# Design review: a nanobody against a putative quinol monooxygenase

The target was a putative quinol monooxygenase from Desulfosediminicola.

Target sequence: MNTVYVTATVKAKPGMEKSLARELSAVVPKVRSEKGCLRYDLHISTDDVSTFLFYEIWESKEALEAHAKAPTLTTLQEKIADMIVSGEVRTWSEMNILM

Starting nanobody, numbered sequentially: QVQLVESGGGLVQAGDSLRLSCAASGRTDSFVSYGWFRQALGKEREFVAVIQLINGFAYYTDSVKGRFTISRDNAKNTVYLQMNSLKPEDTAVYYCARTREDYWTFQPKEEEFYYWGQGTQVTVSS

Co-folded model of the target and the binder:
């Protein structure tokens, strides 16, 4: 089993930026306490206040699957569905770079 | 790769129900989204519904909310679109689509979907 890196990008509808930020911020401490969560950091774009990025590290694919099914995330998705114009999630593997 | 085969289309009367199926084969991945899109004669293809395979979260275009339900059966690698209270305006070719591996979306844009079926015709007469 290998560590899984995740980026999740969410863009707010015009006028929904603060509401979206509040909902996204509220889940961070809860997700950080989930089993297998190694990192869960929320970022806002430096030149577009409507765009947010989660950078996540999970100890395994199974940990990420459990997170994806957890009420914290599924409730968040329901709450924000009508606040956003786009949202995407991608997974990544760390490249082995010799230094 | 991935093949998607739609079925269940047909001719029905306004007010009827119809269930579309999308059977997926080939490479599997739990971190994908499936979508239904439709194209009426002379119009651009439009988003209808999307489901995240891993957790079943679904999102719908406004004109079908409350009437259509997207669902999945992971054991059968099949996604469904239950269409209730059909209207003549729902007449279109319906396409099933899936994102590429390790990519899923909350608000799908057509360009985010990599694999597409050939479509199934739904015709709703008044």
């Amino acid at each position: 089993m290998n560590t899984v890196y995740v980026t999740a990008t969410v863009k707010a509808k015009p006028g929904m930026e603060k509401s979206l930020a509040r909902e996204l911020s509220a889940v961070v401490p809860k997700v950080r306490s989930e089993k297998g969560c190694l990192r869960y950091d929320l970022h806002i774009s430096t030149d577009d206040v409507s765009t947010f990025l989660f950078y996540e590290i999970w100890e395994s694919k199974e940990a990420l699957e459990a997170h994806a099914k957890a009420p914290t995330l599924t409730t968040l998705q329901e709450k924000i569905a009508d606040m956003i114009v786009s949202g995407e999630v991608r997974t990544w593997s760390e490249m082995n770079i010799l230094m | 790769q991935v093949q998607l085969v739609e079925s269940g289309g047909g001719l029905v009367q306004a007010g009827d129900s119809l269930r579309l199926s999308c059977a997926a084969s080939g490479r599997t991945d739990s971190f994908v989204s499936y979508g239904w899109f439709r194209q009426a004669l002379g119009k651009e293809r439009e988003f209808v519904a999307v489901i995240q395979l891993i957790n079943g979260f679904a999102y719908y275009t406004d004109s079908v909310k409350g009437r259509f339900t997207i669902s999945r059966d992971n054991a059968k690698n099949t996604v469904y679109l239950q269409m209730n209270s059909l209207k003549p305006e729902d007449t279109a070719v319906y396409y099933c689509a899936r994102t590429r591996e390790d990519y899923w979306t909350f608000q799908p844009k057509e360009e985010e979907f990599y694999y597409w079926g050939q479509g199934t015709q739904v015709t709703v007469s008044s």

All structures and binding changes here were computed, not measured.

## CDR2 and the target's helical face

The first variant was N55T/F57L. Binder N55 had hydrogen-bonded to target Q77 and the backbone of A68, while binder F57 lay against target Q77 and E78. Of the two, the starting design was predicted to be by far the better binder. The variant could not be placed reliably on the target, leaving no contacts to explain the loss.

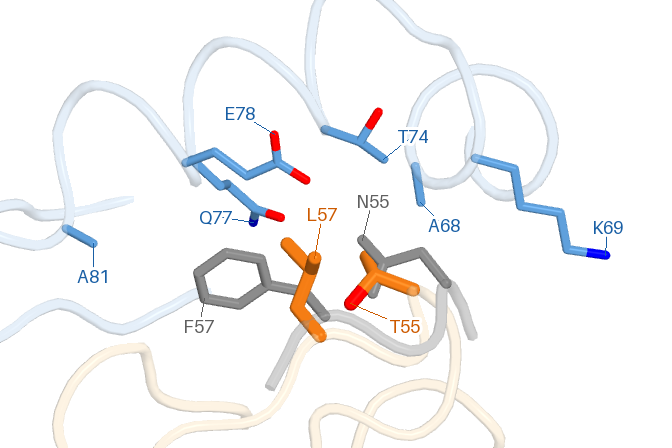
N55T/F57L near target A68, Q77 and E78, with old side chains gray, new ones orange and target residues blue. Dashes in these pictures mark polar contacts in a single prediction; the text follows the consensus of the predictions, so the two can differ.

F57I changed only the ring resting on target Q77 and E78. Predicted affinity was lower than for the starting design. The isoleucine touched target T74 and Q77 but not E78, and binder F106 lost contact with target I84. A branched side chain probably covered this helix less well than a flat ring.

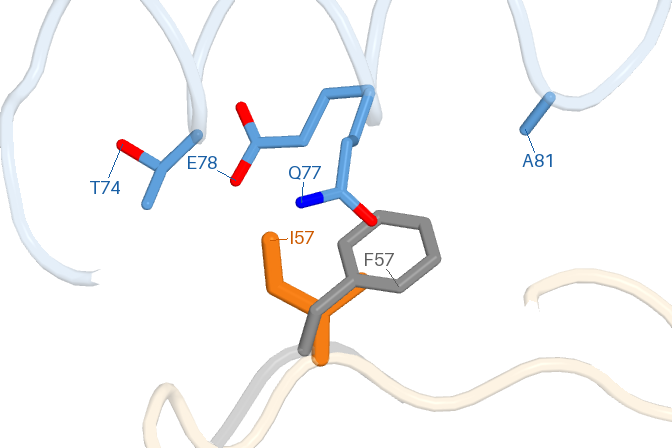
F57I beside target T74, Q77, E78 and A81.

N55T/Y103R replaced the asparagine bonded to target A68 and Q77, along with a CDR3 tyrosine that hydrogen-bonded to target E88 and leaned on E88 and R90. The pair was predicted to leave the nanobody binding far less tightly than the starting design. Again, no dependable binding arrangement emerged. N55T was common to both such cases, but was never tried alone.

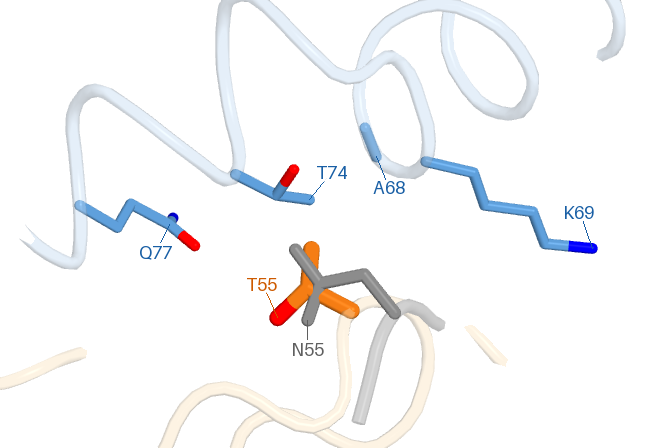
N55T among target A68, K69, T74 and Q77.

## Nonpolar contacts across the loops

F31V shortened a CDR1 side chain that sat against target K61, L64 and E65. The modelled interface was much worse than the starting one. Valine only grazed target K61 and T91. Binder W104 traded target T91 for A68, and binder D102 gained a salt bridge to target K61. Valine was probably too short to cover the target's L64 and the nonpolar stems of its charged neighbours.

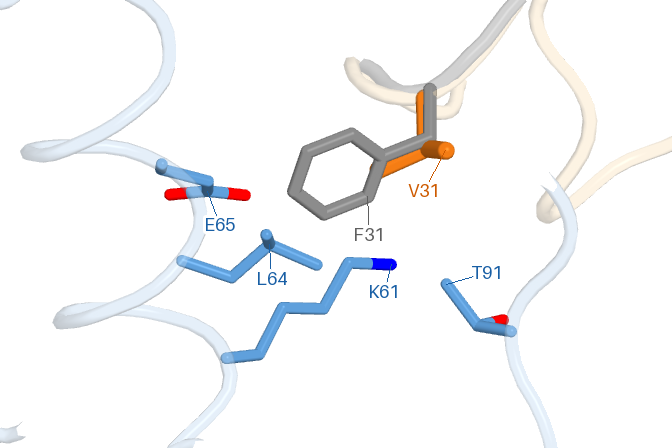
F31V with target K61, L64, E65 and T91.

I54V/F106I altered two loops. Binder I54 had touched target E65, A68 and K69, and binder F106 had touched target I84, G87 and V89. Predicted binding was stronger than in the starting design, and this became the best design so far.

Binder V54 kept the same partners, while I106 retained a backbone hydrogen bond to target G87 and settled against Q77, A81 and I84. Binder N55 picked up target T74, and binder D102 exchanged a hydrogen bond to target T91 for a salt bridge to K61. Isoleucine may have fitted better between the target's helix and strand, though neither replacement was isolated.

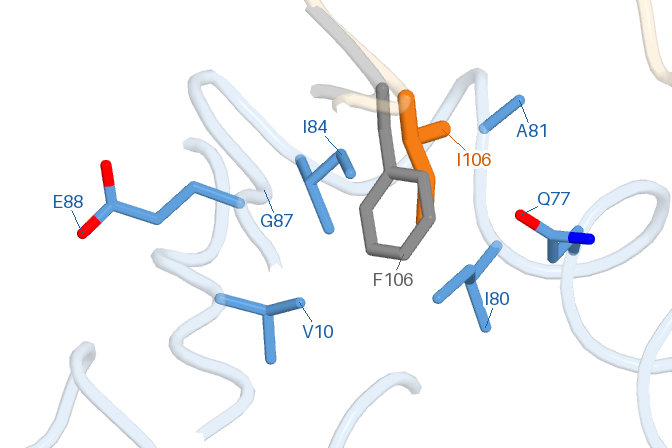
F106I among target Q77, A81, I84 and G87.

## Around target Q77 and the strand

F57L, made on this new background, replaced the ring covering target Q77 and E78. Computed binding deteriorated sharply against the best design so far. Leucine reached only target Q77, and binder Y59 lost a hydrogen bond to target D82. As with isoleucine, being nonpolar was apparently not enough.

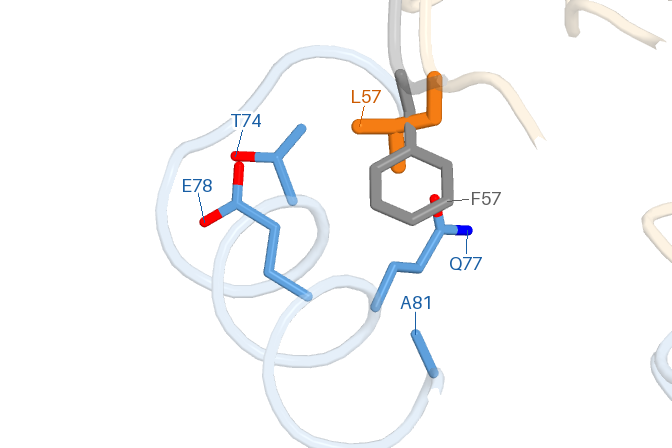
F57L beside target T74, Q77, E78 and A81.

Q52A removed a CDR2 amide that hydrogen-bonded to target Q77. The best design so far was the better predicted binder by a wide margin. Alanine made no lasting contact, and binder V54, Y59 and Q107 lost contacts with target K69, D82 and I84, respectively. Gains elsewhere included a hydrogen bond from binder N55 to target Q77, which seemingly could not stand in for the glutamine's.

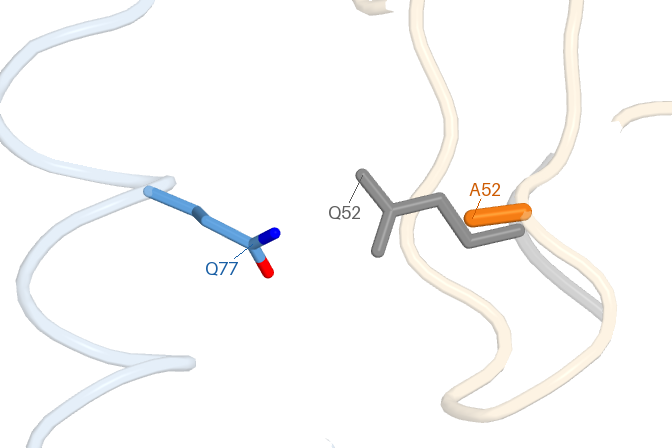
Q52A opposite target Q77.

Y103F took the hydroxyl off the tyrosine that bonded to target E88 and rested on E88 and R90. Predicted affinity was about the same as for the best design so far, and the replacement was not kept. The ring held both packing partners without the hydrogen bond, suggesting that the hydroxyl added little.

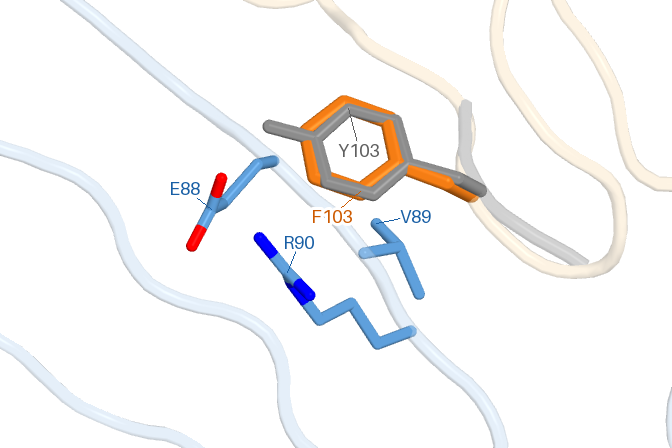
Y103F over target E88, V89 and R90.

F57G removed the side chain lying on target Q77 and E78 altogether. This was expected to leave binding far weaker than in the best design so far. Glycine had no persistent contact, and binder Y59 again lost its bond to target D82. Lost packing was the likely cause, perhaps compounded by a looser backbone.

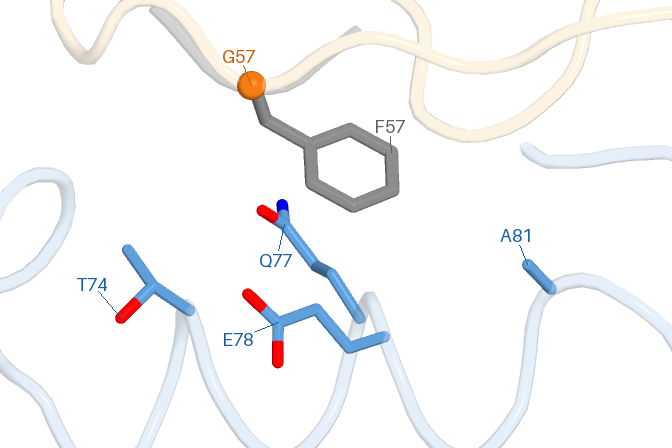
F57G beside target T74, Q77, E78 and A81.

W104M replaced a CDR3 tryptophan that paired with the backbone of target V89 and covered V89 and T91. The computed interface was worse than that of the best design so far. Methionine preserved the interactions with target V89 but missed T91, and binder framework residue K65 lost its salt bridge to target D82. The broad indole probably spanned the strand better than a slender chain could.

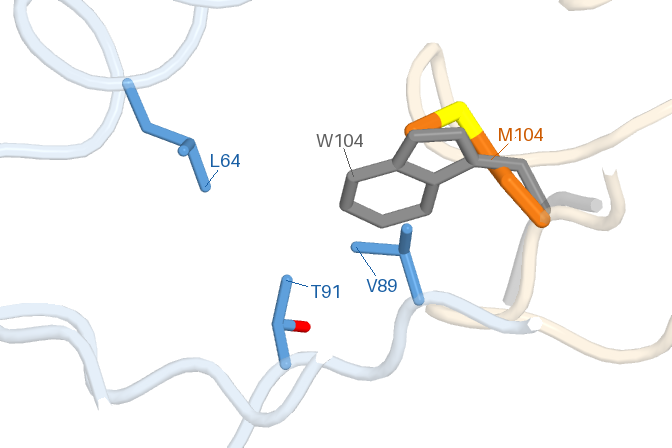
W104M near target L64, V89 and T91.

D29S/F57N replaced a CDR1 aspartate salt-bridged to target K61, together with the ring on target Q77 and E78. Predicted binding was much weaker than in the best design so far. The nanobody docked differently, with its S29 making no stable contact and its N57 just brushing target K13, A81, D82 and I84. Losing the ring plausibly contributed, but the two effects could not be separated.

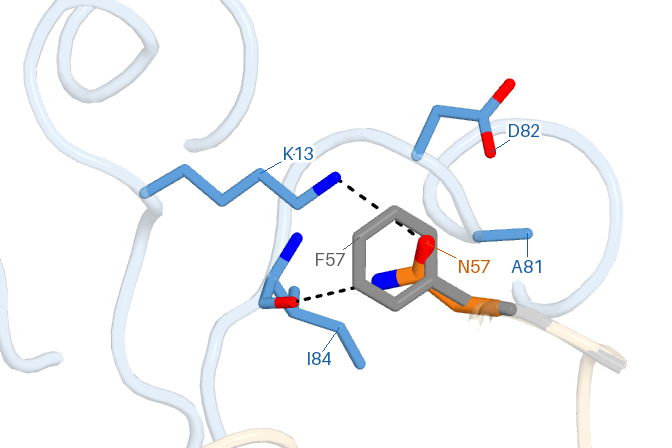
F57N near target K13, A81, D82 and I84, with the old binder overlaid on the new pose.

## CDR3 along the target's strand

D102G removed a side chain salt-bridged to target K61, at a position whose backbone paired with target T91. Predicted binding improved, making this the best design so far. The backbone pairing survived, the salt bridge went, and binder S30 gained a hydrogen bond to target E65. Glycine may have relaxed the loop, or spared it the cost of pulling a charge out of water.

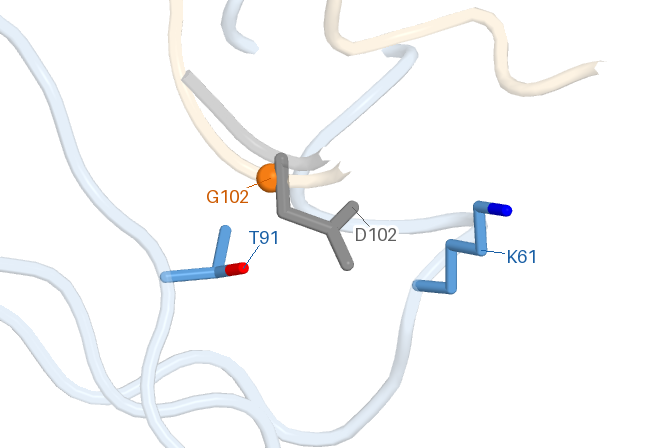
D102G with target K61 and T91.

Y103I put a branched side chain in place of the ring that bonded to target E88 and lay on E88 and R90. Neither the variant nor the best design so far was clearly the better predicted binder, so tyrosine stayed. Isoleucine touched the same pair, and binder E112 gained contact with target E88. Together with Y103F, this suggested that packing here needed neither hydroxyl nor ring.

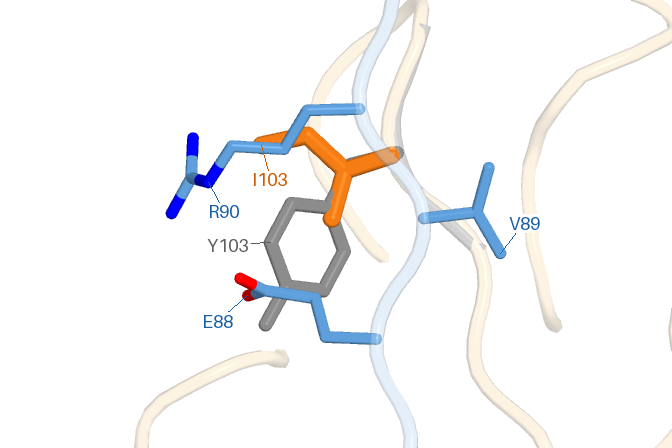
Y103I over target E88, V89 and R90.

F57H/G102F changed the ring on target Q77 and E78 and the glycine paired with target T91. Predicted affinity was far below that of the best design so far. Histidine hydrogen-bonded to target Q77 but left E78, while the new phenylalanine kept the backbone pairing. Binder Y59 lost target A81 and D82, and binder K65 lost its salt bridge. Earlier results made F57H the likelier cause, although bulk at binder position 102 may also have hurt.

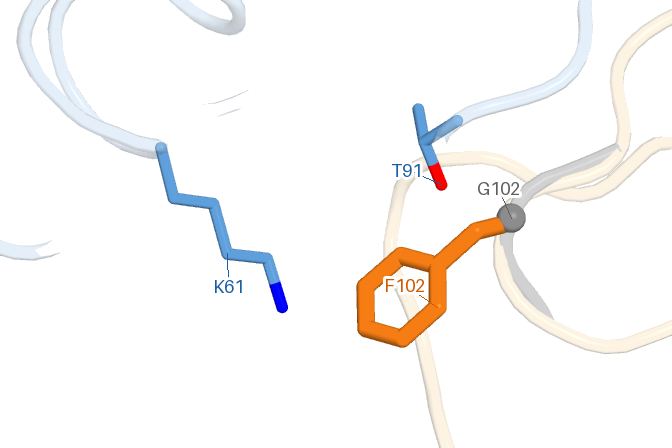
G102F with target K61 and T91.

W104L/I106Y replaced the tryptophan over target V89 and T91 and the isoleucine against target Q77, A81 and I84. The modelled interface was poorer than that of the best design so far. Both backbone pairings held, but leucine, like methionine, missed target T91. Tyrosine hydrogen-bonded to target Q77 and touched I84 and G87, giving up A81. Reduced packing at either position could have accounted for the decline.

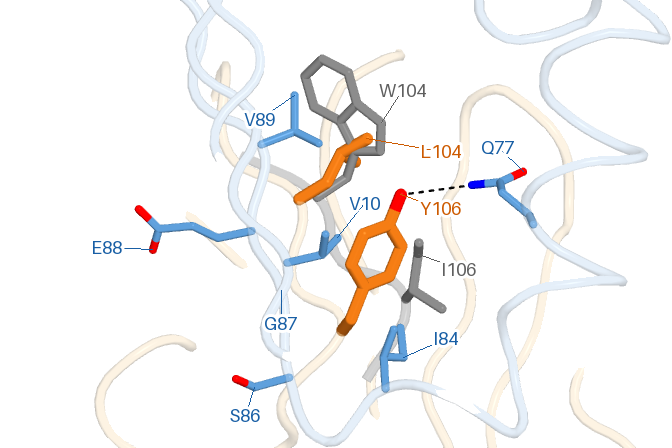
W104L/I106Y among target Q77, I84, G87 and V89.

P108G replaced a CDR3 proline that had no consistent target contact. Predicted binding was stronger than in the best design so far, and the replacement was kept. Glycine made no regular contact either, but binder K109 came to rest on target S86, while binder Q107 stopped packing against target V85 and S86. These shifts did not clearly explain the gain; a freer backbone may have helped the loop settle.

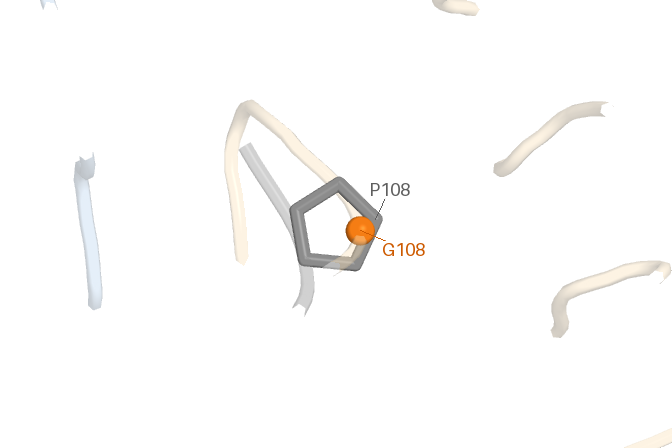
P108G in the binder's CDR3, with no target residue near enough to be shown.

## The interface as a whole

The best design overall was I54V/D102G/F106I/P108G, predicted to bind far better than the starting design, with a confidently modelled interface.

Final sequence: QVQLVESGGGLVQAGDSLRLSCAASGRTDSFVSYGWFRQALGKEREFVAVIQLVNGFAYYTDSVKGRFTISRDNAKNTVYLQMNSLKPEDTAVYYCARTREGYWTIQGKEEEFYYWGQGTQVTVSS

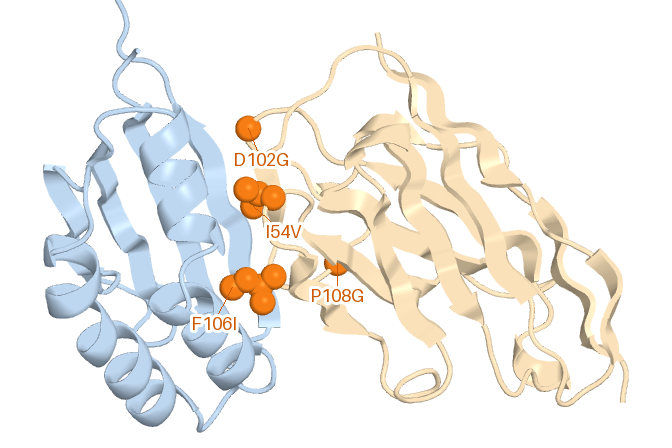
The final complex, with the target pale blue, the binder pale orange and I54V/D102G/F106I/P108G marked as orange spheres.

On the target's helices, the predictions favored phenylalanine at binder position 31, against target K61, L64 and E65, and at binder position 57, against target Q77 and E78. They also favored binder Q52 as a hydrogen-bond partner for target Q77. Keeping binder N55 looked prudent, as did preserving the contacts of binder Y59 and K65 with target D82, though that evidence was indirect.

Along the strand, the favored designs paired the CDR3 backbone with target G87, V89 and T91, with a broad tryptophan at binder position 104 and glycines at 102 and 108. The smaller branched binder residues V54 and I106 were favored as a pair, while binder position 103 accepted tyrosine, phenylalanine or isoleucine.

The predictions argued against shrinking binder F31, Q52 or W104, and most consistently against exchanging binder F57 for an aliphatic residue, a polar one or glycine.